Variants of an antibody Fv against a Segatella copri amidoligase family protein

The target was an ATP-grasp fold amidoligase family protein from Segatella copri.

Target sequence: MAENDLRDYKFFCFDGVPTYCQVISDRNTDEKIDFFDMQWEHLVGLVGLNDNVQNSEQDIPCPDSFLEMKLLAAKLANKLPFSRIDFYEINHRPYFGEITFFPADAFGSFRPMDWNDRMGDMITLNV

Starting Fv, numbered sequentially along each chain: VH: QVQLQQSGPGLVKPSQTLSLTCAISGDSASILDAVWNWIRQSPSRGLEWLGRISYSFTWRNDYALSVKSRITINPDTSKNQFSLQLNSVTPEDTAVYYCAREPLINGGRFDIWGQGTLVTVSS VL: DIQMTQSPSSLSASVGDRVTITCRASQTVEFVLAWYQQKPGKAPKLLIYAANNLESGVPSRFSGSGSGTDFTLTISSLQPEDFATYYCQQAFDGSTFGQGTKVEIK

The two are predicted to dock like this:
Amino acid sequence: MAENDLRDYKFFCFDGVPTYCQVISDRNTDEKIDFFDMQWEHLVGLVGLNDNVQNSEQDIPCPDSFLEMKLLAAKLANKLPFSRIDFYEINHRPYFGEITFFPADAFGSFRPMDWNDRMGDMITLNV
Amino acid sequence: QVQLQQSGPGLVKPSQTLSLTCAISGDSASILDAVWNWIRQSPSRGLEWLGRISYSFTWRNDYALSVKSRITINPDTSKNQFSLQLNSVTPEDTAVYYCAREPLINGGRFDIWGQGTLVTVSS
Amino acid sequence: DIQMTQSPSSLSASVGDRVTITCRASQTVEFVLAWYQQKPGKAPKLLIYAANNLESGVPSRFSGSGSGTDFTLTISSLQPEDFATYYCQQAFDGSTFGQGTKVEIK
């Protein structure tokens, strides 16, 4: 398979604040999903989507443009209760992909299951 | 519109340093607002990307592996320009040199080019 | 480095012909591929970026297609002003150009 499979960096933003980054790797072969906090600490074992998806077996380095991605994500999130801002990193720079505004469109079933409550609780904090 | 104007000597002796400057002008044109590239073109190697510079919290350089040990690209924000220095040149470095703009977000293309400067490396 | 190979190296065609130029990458560049036109003594001019996006001001007879490793530039109805050399360029990892395709009008 191609060596340079492009990773997705999906920023989960709550009230305009980037909080978690979902990374999708190897989507053309054996898709892997990993989540990181905003200090690039791996949330080991956290996956979403379907039953067959696993964390990457290799460490995923922090993207060179991580700080810029966070700033762009915050700007694009625009204080909505929830948004997901998707990037690629191409030649060390953010390449904006798309925005998802509704939790159902952004969330699969998370594993471990307590993350579904944790994520949901963050959406309902401001009225 | 943004315009790029190149300057620098067209003849350089072997083992010396090739030095070019690209001045950025036009309405609301700032060196901080794009990625700035150097490309060269010769009959034997065609178009060859040399490197680029961009600003995001700090200045970042990316250089082609073929020239990485000899190339430097520097910004000059006060003059709104950027430069190319290529050390230890040989006749193989004879080419037309271009500066070019690449969009800062969703890049991957060179949408504005300088006029080109022929640099000959010869004794 | 990712090598970019264009085919053909040159071609001759008549006004009104459909012209197809191909570009193959030695490994995937996903969608990060651009096409340029260059006339003698001038800098390259951007035609297509991100595989299939037409640059503003470029005639709609130019189009791009492909992804991964195989890409095509098409000129649907060749015009006299389309005499030029055409280059593909990947910018997925660093940047590299194809060797060029010279289009001559009969």
């Amino acid at each position: 398979m191609a060596e340079n499979d492009l990773r997705d960096y999906k920023f989960f933003c709550f009230d305009g604040v980037p909080t978690y980054c979902q990374v999708i790797s190897d989507r053309n072969t054996d898709e892997k999903i990993d989540f990181f906090d905003m200090q690039w600490e791996h949330l080991v074992g956290l996956v979403g989507l379907n039953d067959n998806v696993q964390n990457s077996e290799q460490d995923i380095p922090c993207p060179d443009s991580f700080l810029e991605m966070k700033l762009l994500a915050a700007k694009l999130a625009n204080k909505l209760p929830f948004s997901r801002i998707d990037f690629y990193e191409i030649n060390h720079r953010p390449y904006f992909g798309e925005i998802t505004f509704f939790p159902a469109d952004a969330f699969g079933s998370f594993r471990p299951m307590d993350w579904n409550d944790r994520m949901g609780d963050m959406i309902t904090l401001n009225v | 519109q943004v315009q790029l104007q190149q300057s620098g000597p067209g003849l350089v002796k072997p083992s010396q340093t090739l030095s070019l400057t690209c001045a950025i002008s036009g309405d609301s044109a700032s060196i901080l607002d794009a990625v700035w590239n150097w490309i060269r073109q010769s009959p034997s190697r065609g178009l060859e990307w040399l490197g680029r510079i961009s600003y995001s919290f700090t200045w970042r350089n990316d250089y082609a592996l073929s020239v990485k040990s000899r190339i430097t690209i520097n910004p000059d924000t006060s003059k709104n320009q950027f430069s190319l220095q290529l050390n230890s040149v040989t006749p193989e470095d004879t080419a037309v040199y271009y500066c070019a703009r690449e969009p800062l977000i969703n890049g991957g293309r060179f949408d504005i080019w300088g006029q080109g400067t022929l640099v000959t490396v010869s004794s | 480095d990712i090598q970019m190979t264009q085919s053909p190296s040159s071609l001759s065609a008549s006004v009104g012909d459909r012209v197809t130029i191909t570009c193959r990458a030695s490994q995937t560049v996903e969608f990060v591929l651009a096409w340029y036109q260059q006339k003698p003594g001038k800098a390259p001019k951007l035609l297509i970026y991100a595989a299939n996006n037409l640059e503003s001001g470029v005639p709609s007879r130019f189009s791009g297609s492909g992804s991964g490793t195989d890409f095509t530039l098409t000129i649907s109805s060749l015009q006299p002003e389309d005499f030029a050399t055409y280059y593909c360029q990947q910018a997925f990892d660093g940047s590299t150009f194809g060797q060029g395709t010279k289009v001559e009008i009969k």

Nothing here was measured, and every structure and outcome is a computed prediction.

The first variant had glutamate in place of VH Ser54, and its predicted affinity came out behind that of the starting design, which remained the parent. The serine, in CDR-H2, had only grazed target Arg93, whereas the glutamate lay against it and formed a salt bridge. Nearby, VH Arg60 gained a salt bridge to target Glu68 and lost its packing against target His92. These mostly favorable-looking changes did not explain the decline.

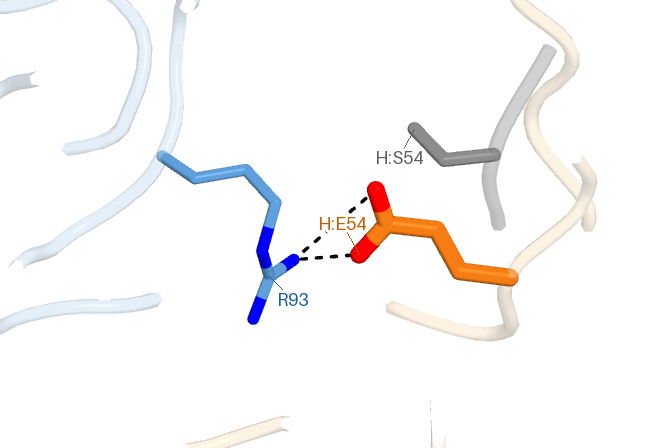
Glutamate in place of VH Ser54 beside target Arg93, with the old side chain gray, the new one orange and the target blue. The close-ups each come from a single predicted structure, whose polar contacts are dashed; a bond that most other predictions lack is treated as absent in the text.

With arginine in place of VL Ala91 and leucine in place of VL Asp93, the Fv was predicted to be a weaker binder than the parent, and neither replacement was kept. Both lay in CDR-L3. Position 91 retained its backbone hydrogen bond to target Asn91, and position 93 still only brushed that residue. VH Val35 gained contact with target Arg93, while VH Arg60 stopped packing against target His92. The new side chains added nothing at the interface, and a more positive loop may have been unwelcome near target Arg93.

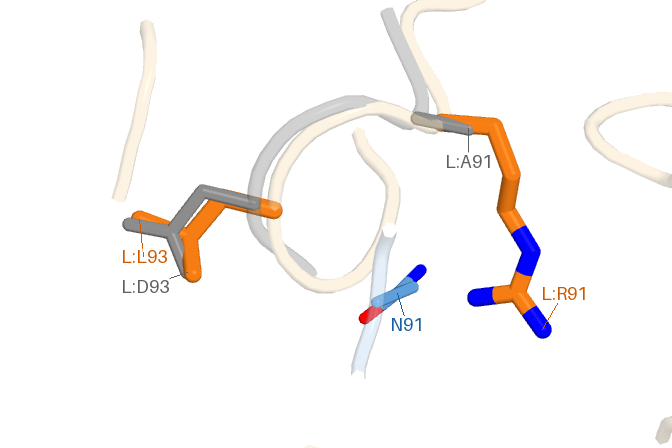
Arginine in place of VL Ala91 and leucine in place of VL Asp93, with target Asn91.

The model suggested that serine in place of VL Glu30, together with glutamate in place of VL Ala91, left affinity about where it was, so the parent stood. In CDR-L1, the serine removed a negative charge close to target Asp5 but gave up most of the contact with target Leu6. VL Glu91 kept the backbone hydrogen bond to target Asn91. Target Arg93 gained a salt bridge with VH Glu102 and contact with VH Val35, although the like charge of VH Arg52 now lay close. VH Arg52 also let go of target Asn91, and VH Phe57 of target Leu71. Gains and losses appeared to cancel.

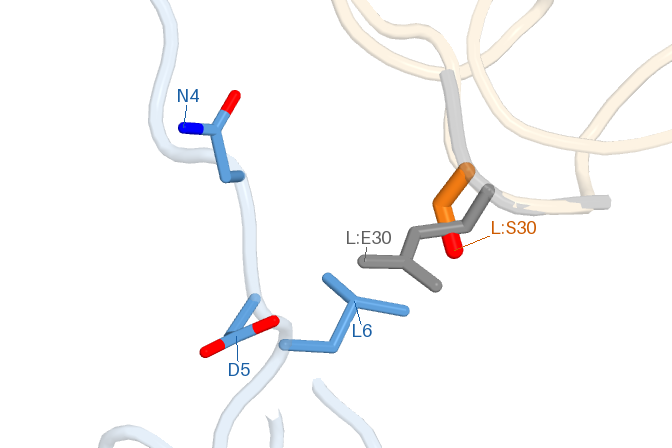
Serine in place of VL Glu30, with target Asn4, Asp5 and Leu6.

Built into the parent, lysine in place of VH Arg52 greatly loosened predicted binding and was dropped. This CDR-H2 arginine had rested against target Asn91 and hydrogen-bonded to its backbone. The lysine variant could not be placed reliably on the target, so its contacts were unknown. Since the charge was conserved, the reach or the broad hydrogen-bonding group of arginine probably mattered, though the previous variant had lost the same Asn91 contacts at no net cost.

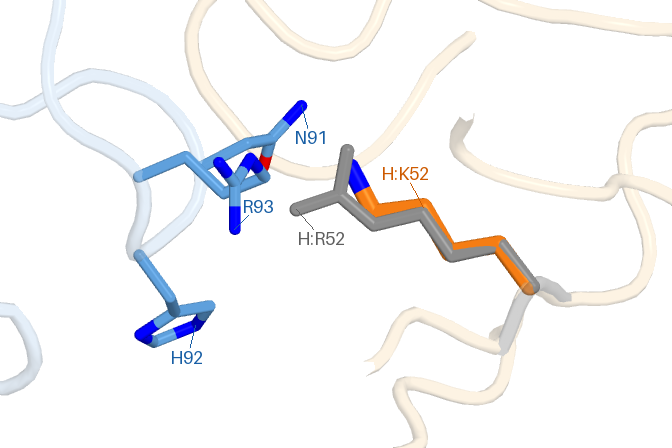
Lysine in place of VH Arg52, laid onto the parent's pose, with target Asn91, His92 and Arg93.

There was reason to expect that isoleucine in place of VL Phe31 made binding much weaker, and the parent was retained. The CDR-L1 phenylalanine had nestled against target Tyr88, Ile90 and Tyr95. With isoleucine, no trustworthy binding arrangement emerged. A shorter side chain, branched next to the backbone, may have been unable to cover this hydrophobic patch as the flat ring had.

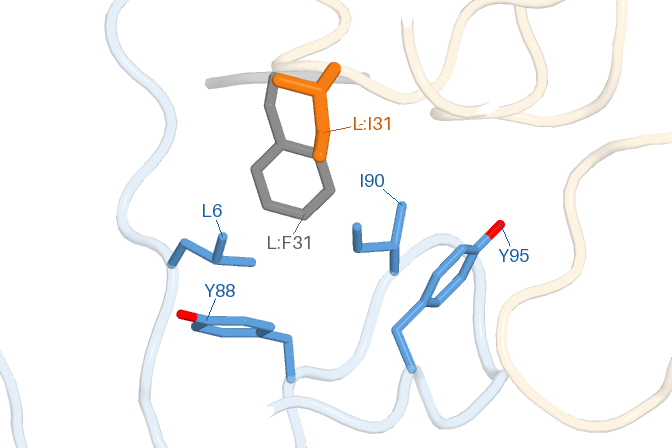
Isoleucine in place of VL Phe31, with target Leu6, Tyr88, Ile90 and Tyr95.

Serine in place of VH Asn106 left the modelled hold on the target looser than the parent's, and was not kept. The asparagine, in CDR-H3, had lain against target Tyr95 and Phe96 and hydrogen-bonded to the Phe96 backbone. Serine preserved that bond and the Tyr95 contact but no longer packed against Phe96, suggesting that it was too small to fill the site. Elsewhere, VL Phe92 reached target Ile90, and VH Phe57 lost target Glu68.

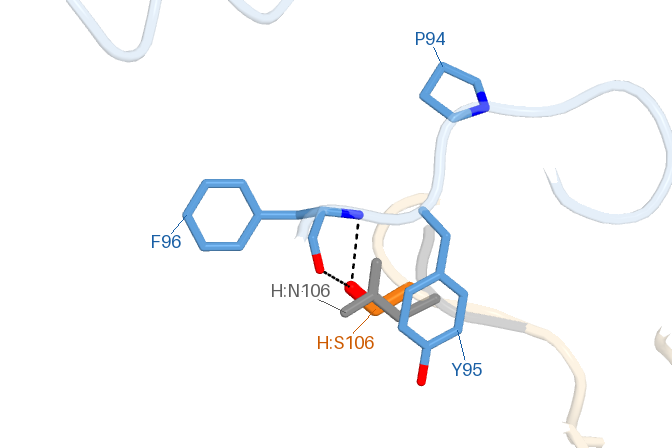
Serine in place of VH Asn106, with target Pro94, Tyr95 and Phe96.

The predicted affinity of a variant with histidine in place of VH Asn106 and glutamate in place of VL Phe92 came out far behind the parent's, and both were discarded. In the parent, the asparagine had engaged target Tyr95 and Phe96, and the CDR-L3 phenylalanine had touched target Asn4. The variant's position on the target was too uncertain to read. Either a bulkier ring against the target strand or a new negative charge near the acidic start of the target chain could have been responsible.

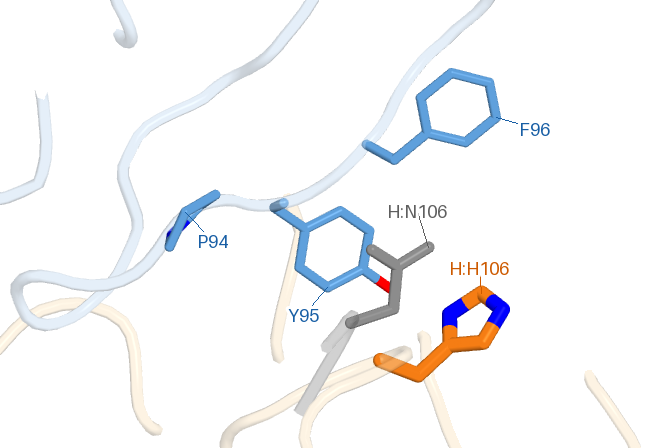
Histidine in place of VH Asn106, laid onto the parent's pose, with target Pro94, Tyr95 and Phe96.

With tyrosine in place of VH Leu104 and leucine in place of VL Phe31, the Fv was computed to bind comparably to the parent, which stayed. The CDR-H3 tyrosine kept the packing and backbone hydrogen bond to target Arg93 and added packing and a hydrogen bond to target Glu68. VL Leu31 made no lasting contact, VL Val32 lost target Ile90, and VL Phe92 lost target Asn4. A gain through VH may have offset a loss through VL, but neither replacement was tried alone.

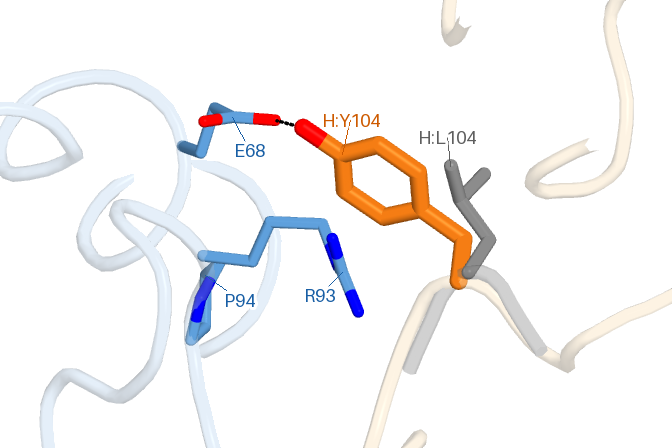
Tyrosine in place of VH Leu104, with target Glu68, Arg93 and Pro94.

The model suggested that valine in place of VH Phe57 and phenylalanine in place of VH Leu104 left affinity roughly unchanged, and neither was carried forward. VH Phe57, in CDR-H2, had spanned target Leu67, Glu68 and Leu71, of which valine reached only Leu67. The new ring at VH 104 picked up target Glu68 while maintaining the contacts with target Arg93. VL Phe31 lost target Ile90, and VL Phe92 lost target Asn4. Added bulk on one loop plausibly made up for bulk removed from the other.

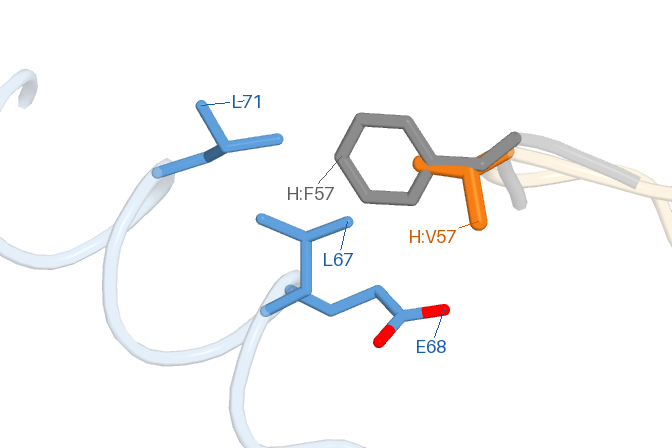
Valine in place of VH Phe57, with target Leu67, Glu68 and Leu71.

Introduced together, tyrosine in place of VH Gly108 and aspartate in place of VL Ala91 tightened predicted binding, and this variant became the parent. The CDR-H3 glycine had made no stable contact. Tyrosine settled against target Ile90, Arg93 and Tyr95 and hydrogen-bonded to the Ile90 backbone, a good match of a polar aromatic to the target's strands. VL Asp91 kept the backbone hydrogen bond to target Asn91 and added one from its side chain. Salt bridges formed from VH Glu102 to target Arg93 and from VH Arg60 to target Glu68, while VH Arg52 left target Asn91 and VH Phe57 left target Leu67. Either replacement could have contributed to the gain.

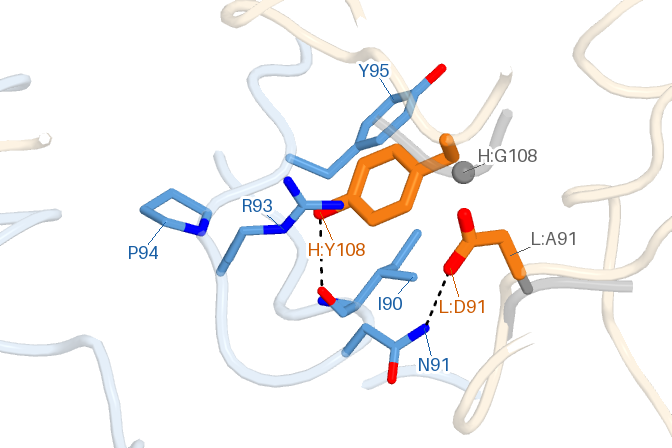
Tyrosine in place of VH Gly108 and aspartate in place of VL Ala91, with target Ile90, Asn91, Arg93 and Tyr95.

Asparagine in place of VH Ser56, combined with glutamine in place of VL Phe31, was expected to make binding weaker, and the pair was set aside. In CDR-H2, the asparagine still touched target Glu68 but lacked the serine's hydrogen bond to it. The glutamine kept none of the ring's packing against target Tyr88, Ile90 and Tyr95, although VL Phe92 gained contact with Ile90. A flexible polar side chain probably suited that patch poorly, but the missing hydrogen bond may also have counted.

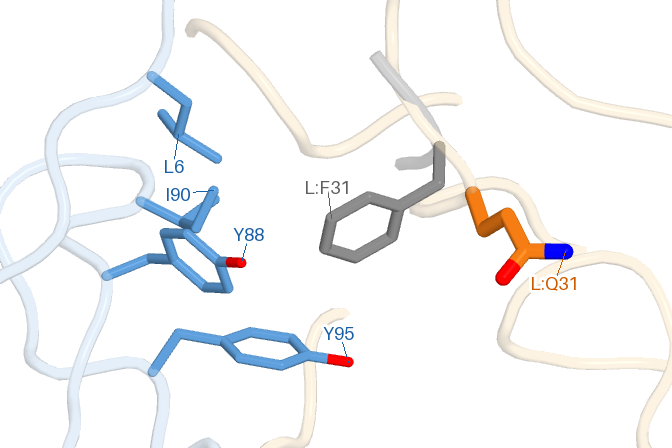
Glutamine in place of VL Phe31, with target Leu6, Tyr88, Ile90 and Tyr95.

Serine in place of VH Arg60 left the predicted hold on the target about as it was, and the parent kept its arginine. That CDR-H2 residue had formed a salt bridge with target Glu68 and a hydrogen bond to the backbone of target His92, and serine made neither. The bonds apparently brought little net benefit, as can happen when charged groups are equally well satisfied by water.

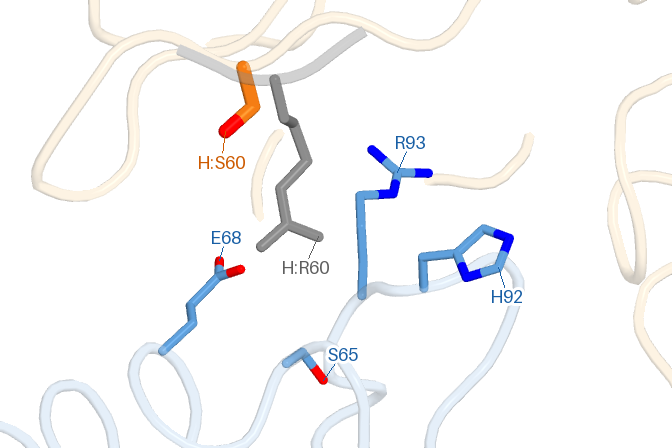
Serine in place of VH Arg60, with target Ser65, Glu68, His92 and Arg93.

The computed affinity of the variant with tyrosine in place of VH Ile105 came out ahead, making it the new parent. In the previous parent, this CDR-H3 isoleucine had no persistent contact. Tyrosine reached both Leu72 on a target helix and Phe96 on a target strand, and its larger ring probably helped by covering the hydrophobic surface between them. VH Arg52 also came to rest against target Arg93, while VH Ser56 lost its packing against target Glu68.

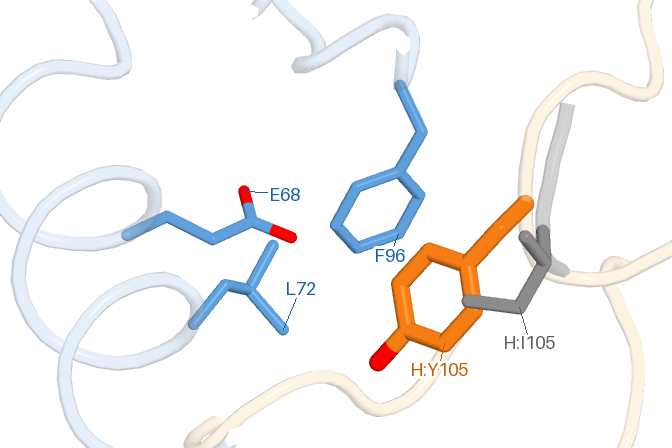
Tyrosine in place of VH Ile105, with target Glu68, Leu72 and Phe96.

With glycine back in place of VH Tyr108 and aspartate in place of VL Glu30, the Fv was a weaker predicted binder than the parent, and neither replacement was adopted. Glycine only skimmed target Arg93, giving up the tyrosine's packing and its hydrogen bond to target Ile90. The shorter aspartate still touched target Leu6 but lost both the hydrogen bond to the target Asp5 backbone and the close approach to that residue's like charge. VL Asp91 gained a salt bridge to target Arg93. The result was consistent with a useful role for VH Tyr108, without isolating it.

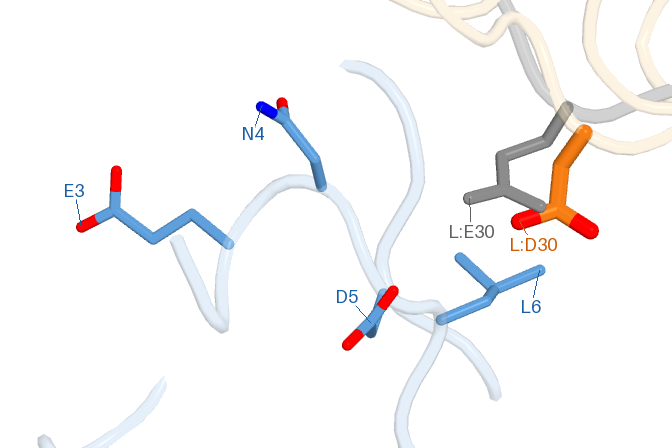
Aspartate in place of VL Glu30, with target Glu3, Asn4, Asp5 and Leu6.

The model suggested that arginine in place of VH Ser56 and glutamate in place of VH Asp111 left affinity higher than before, and both entered the parent. Where serine had offered a hydrogen bond to target Glu68, arginine made a salt bridge and stretched along target Glu68 and Arg93. VH Tyr105 gained a hydrogen bond to target Glu68, and VL Phe31 reached target Met1 and Asn4. VH position 111, in CDR-H3, had no consistent contact before or after, so the arginine was the likelier contributor, though it was not tried alone.

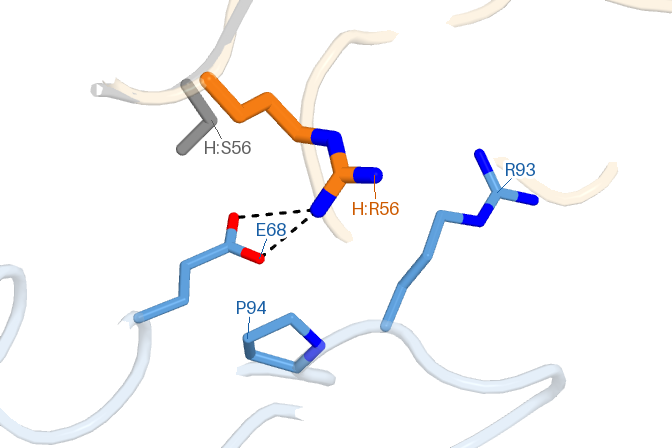
Arginine in place of VH Ser56, with target Glu68, Arg93 and Pro94.

Engineered into this parent, aspartate in place of VH Arg56 loosened modelled binding and was not retained. The salt bridge to target Glu68 and the packing against target Arg93 disappeared, leaving only glancing contact with target Glu68 and Leu72. Also lost were the links from VH Tyr105 to target Glu68, VH Phe57 to target Lys75, and VL Asp91 to target Arg93. A short acidic side chain presumably made a poorer partner for Glu68 than a long basic one.

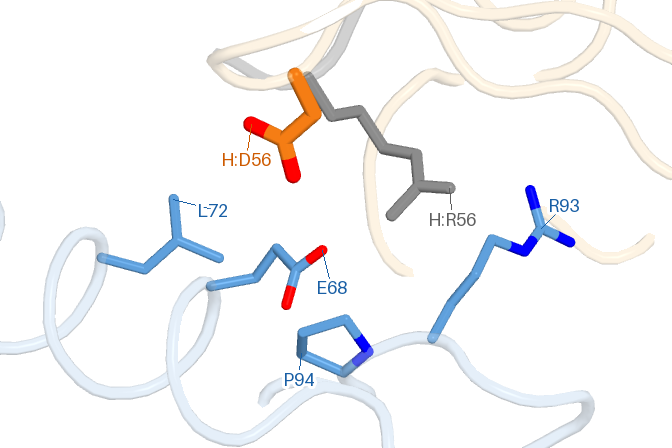
Aspartate in place of VH Arg56, with target Glu68, Leu72, Arg93 and Pro94.

There was reason to expect that alanine in place of VH Asn106 made binding far weaker, so the asparagine stayed. Alanine lost the packing against target Tyr95 and Phe96 and the hydrogen bond to the Phe96 backbone. Its neighbor VH Tyr105 traded target Phe96 for Arg93, and VL Asp91 lost its salt bridge to that arginine. Serine had kept the hydrogen bond and cost less in an earlier parent, which suggested that both the bond and the size of asparagine helped seat CDR-H3.

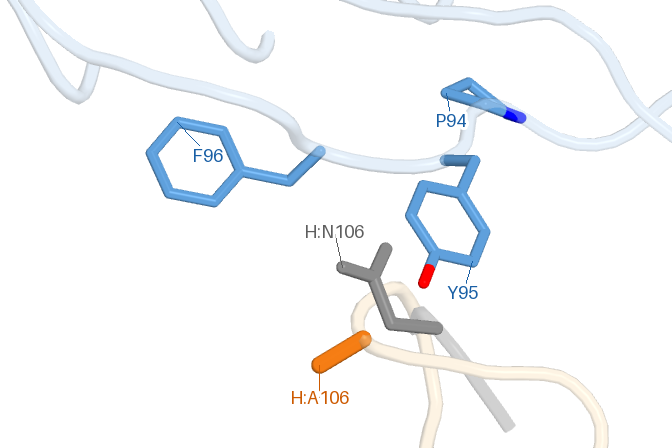
Alanine in place of VH Asn106, with target Pro94, Tyr95 and Phe96.

The best design overall carried VH Arg56, Tyr105, Tyr108 and Glu111, together with VL Asp91. It was predicted to bind far better than the starting Fv, and its interface was modelled with confidence.

Final Fv: VH: QVQLQQSGPGLVKPSQTLSLTCAISGDSASILDAVWNWIRQSPSRGLEWLGRISYRFTWRNDYALSVKSRITINPDTSKNQFSLQLNSVTPEDTAVYYCAREPLYNGYRFEIWGQGTLVTVSS VL: DIQMTQSPSSLSASVGDRVTITCRASQTVEFVLAWYQQKPGKAPKLLIYAANNLESGVPSRFSGSGSGTDFTLTISSLQPEDFATYYCQQDFDGSTFGQGTKVEIK

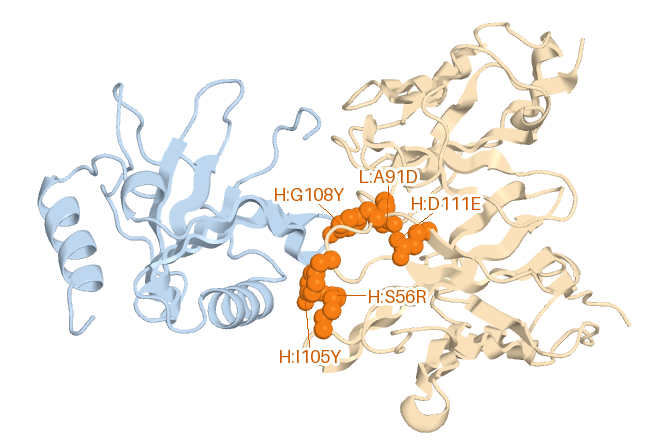
The whole final complex, with the target pale blue, the Fv pale orange and the side chains that differ from the start as orange spheres.

Taken together, the predictions favored aromatic cover of the target's strands and the adjoining helix. Tyrosine at VH 105, across target Leu72 and Phe96, was the only gain traced to a single replacement. Tyrosine at VH 108, over target Ile90, Arg93 and Tyr95, was favored jointly with aspartate at VL 91. Phenylalanine was the best-supported choice at VL 31, where it lay against target Ile90, Tyr95 and the start of the target chain. At VH 106, asparagine bonded to the target Phe96 backbone did better than every variant that replaced it.

The predictions also favored well-placed charges: arginine at VH 56 facing target Glu68, and arginine retained at VH 52. In the final model, the acids at VH 102 and VL 91 paired with target Arg93. The replacements to avoid were lysine at VH 52, isoleucine at VL 31, smaller side chains at VH 106, and acids at VH 54 or 56. A salt bridge alone was a poor guide, since adding one at VH 54 came with weaker predicted binding and removing one at VH 60 changed little.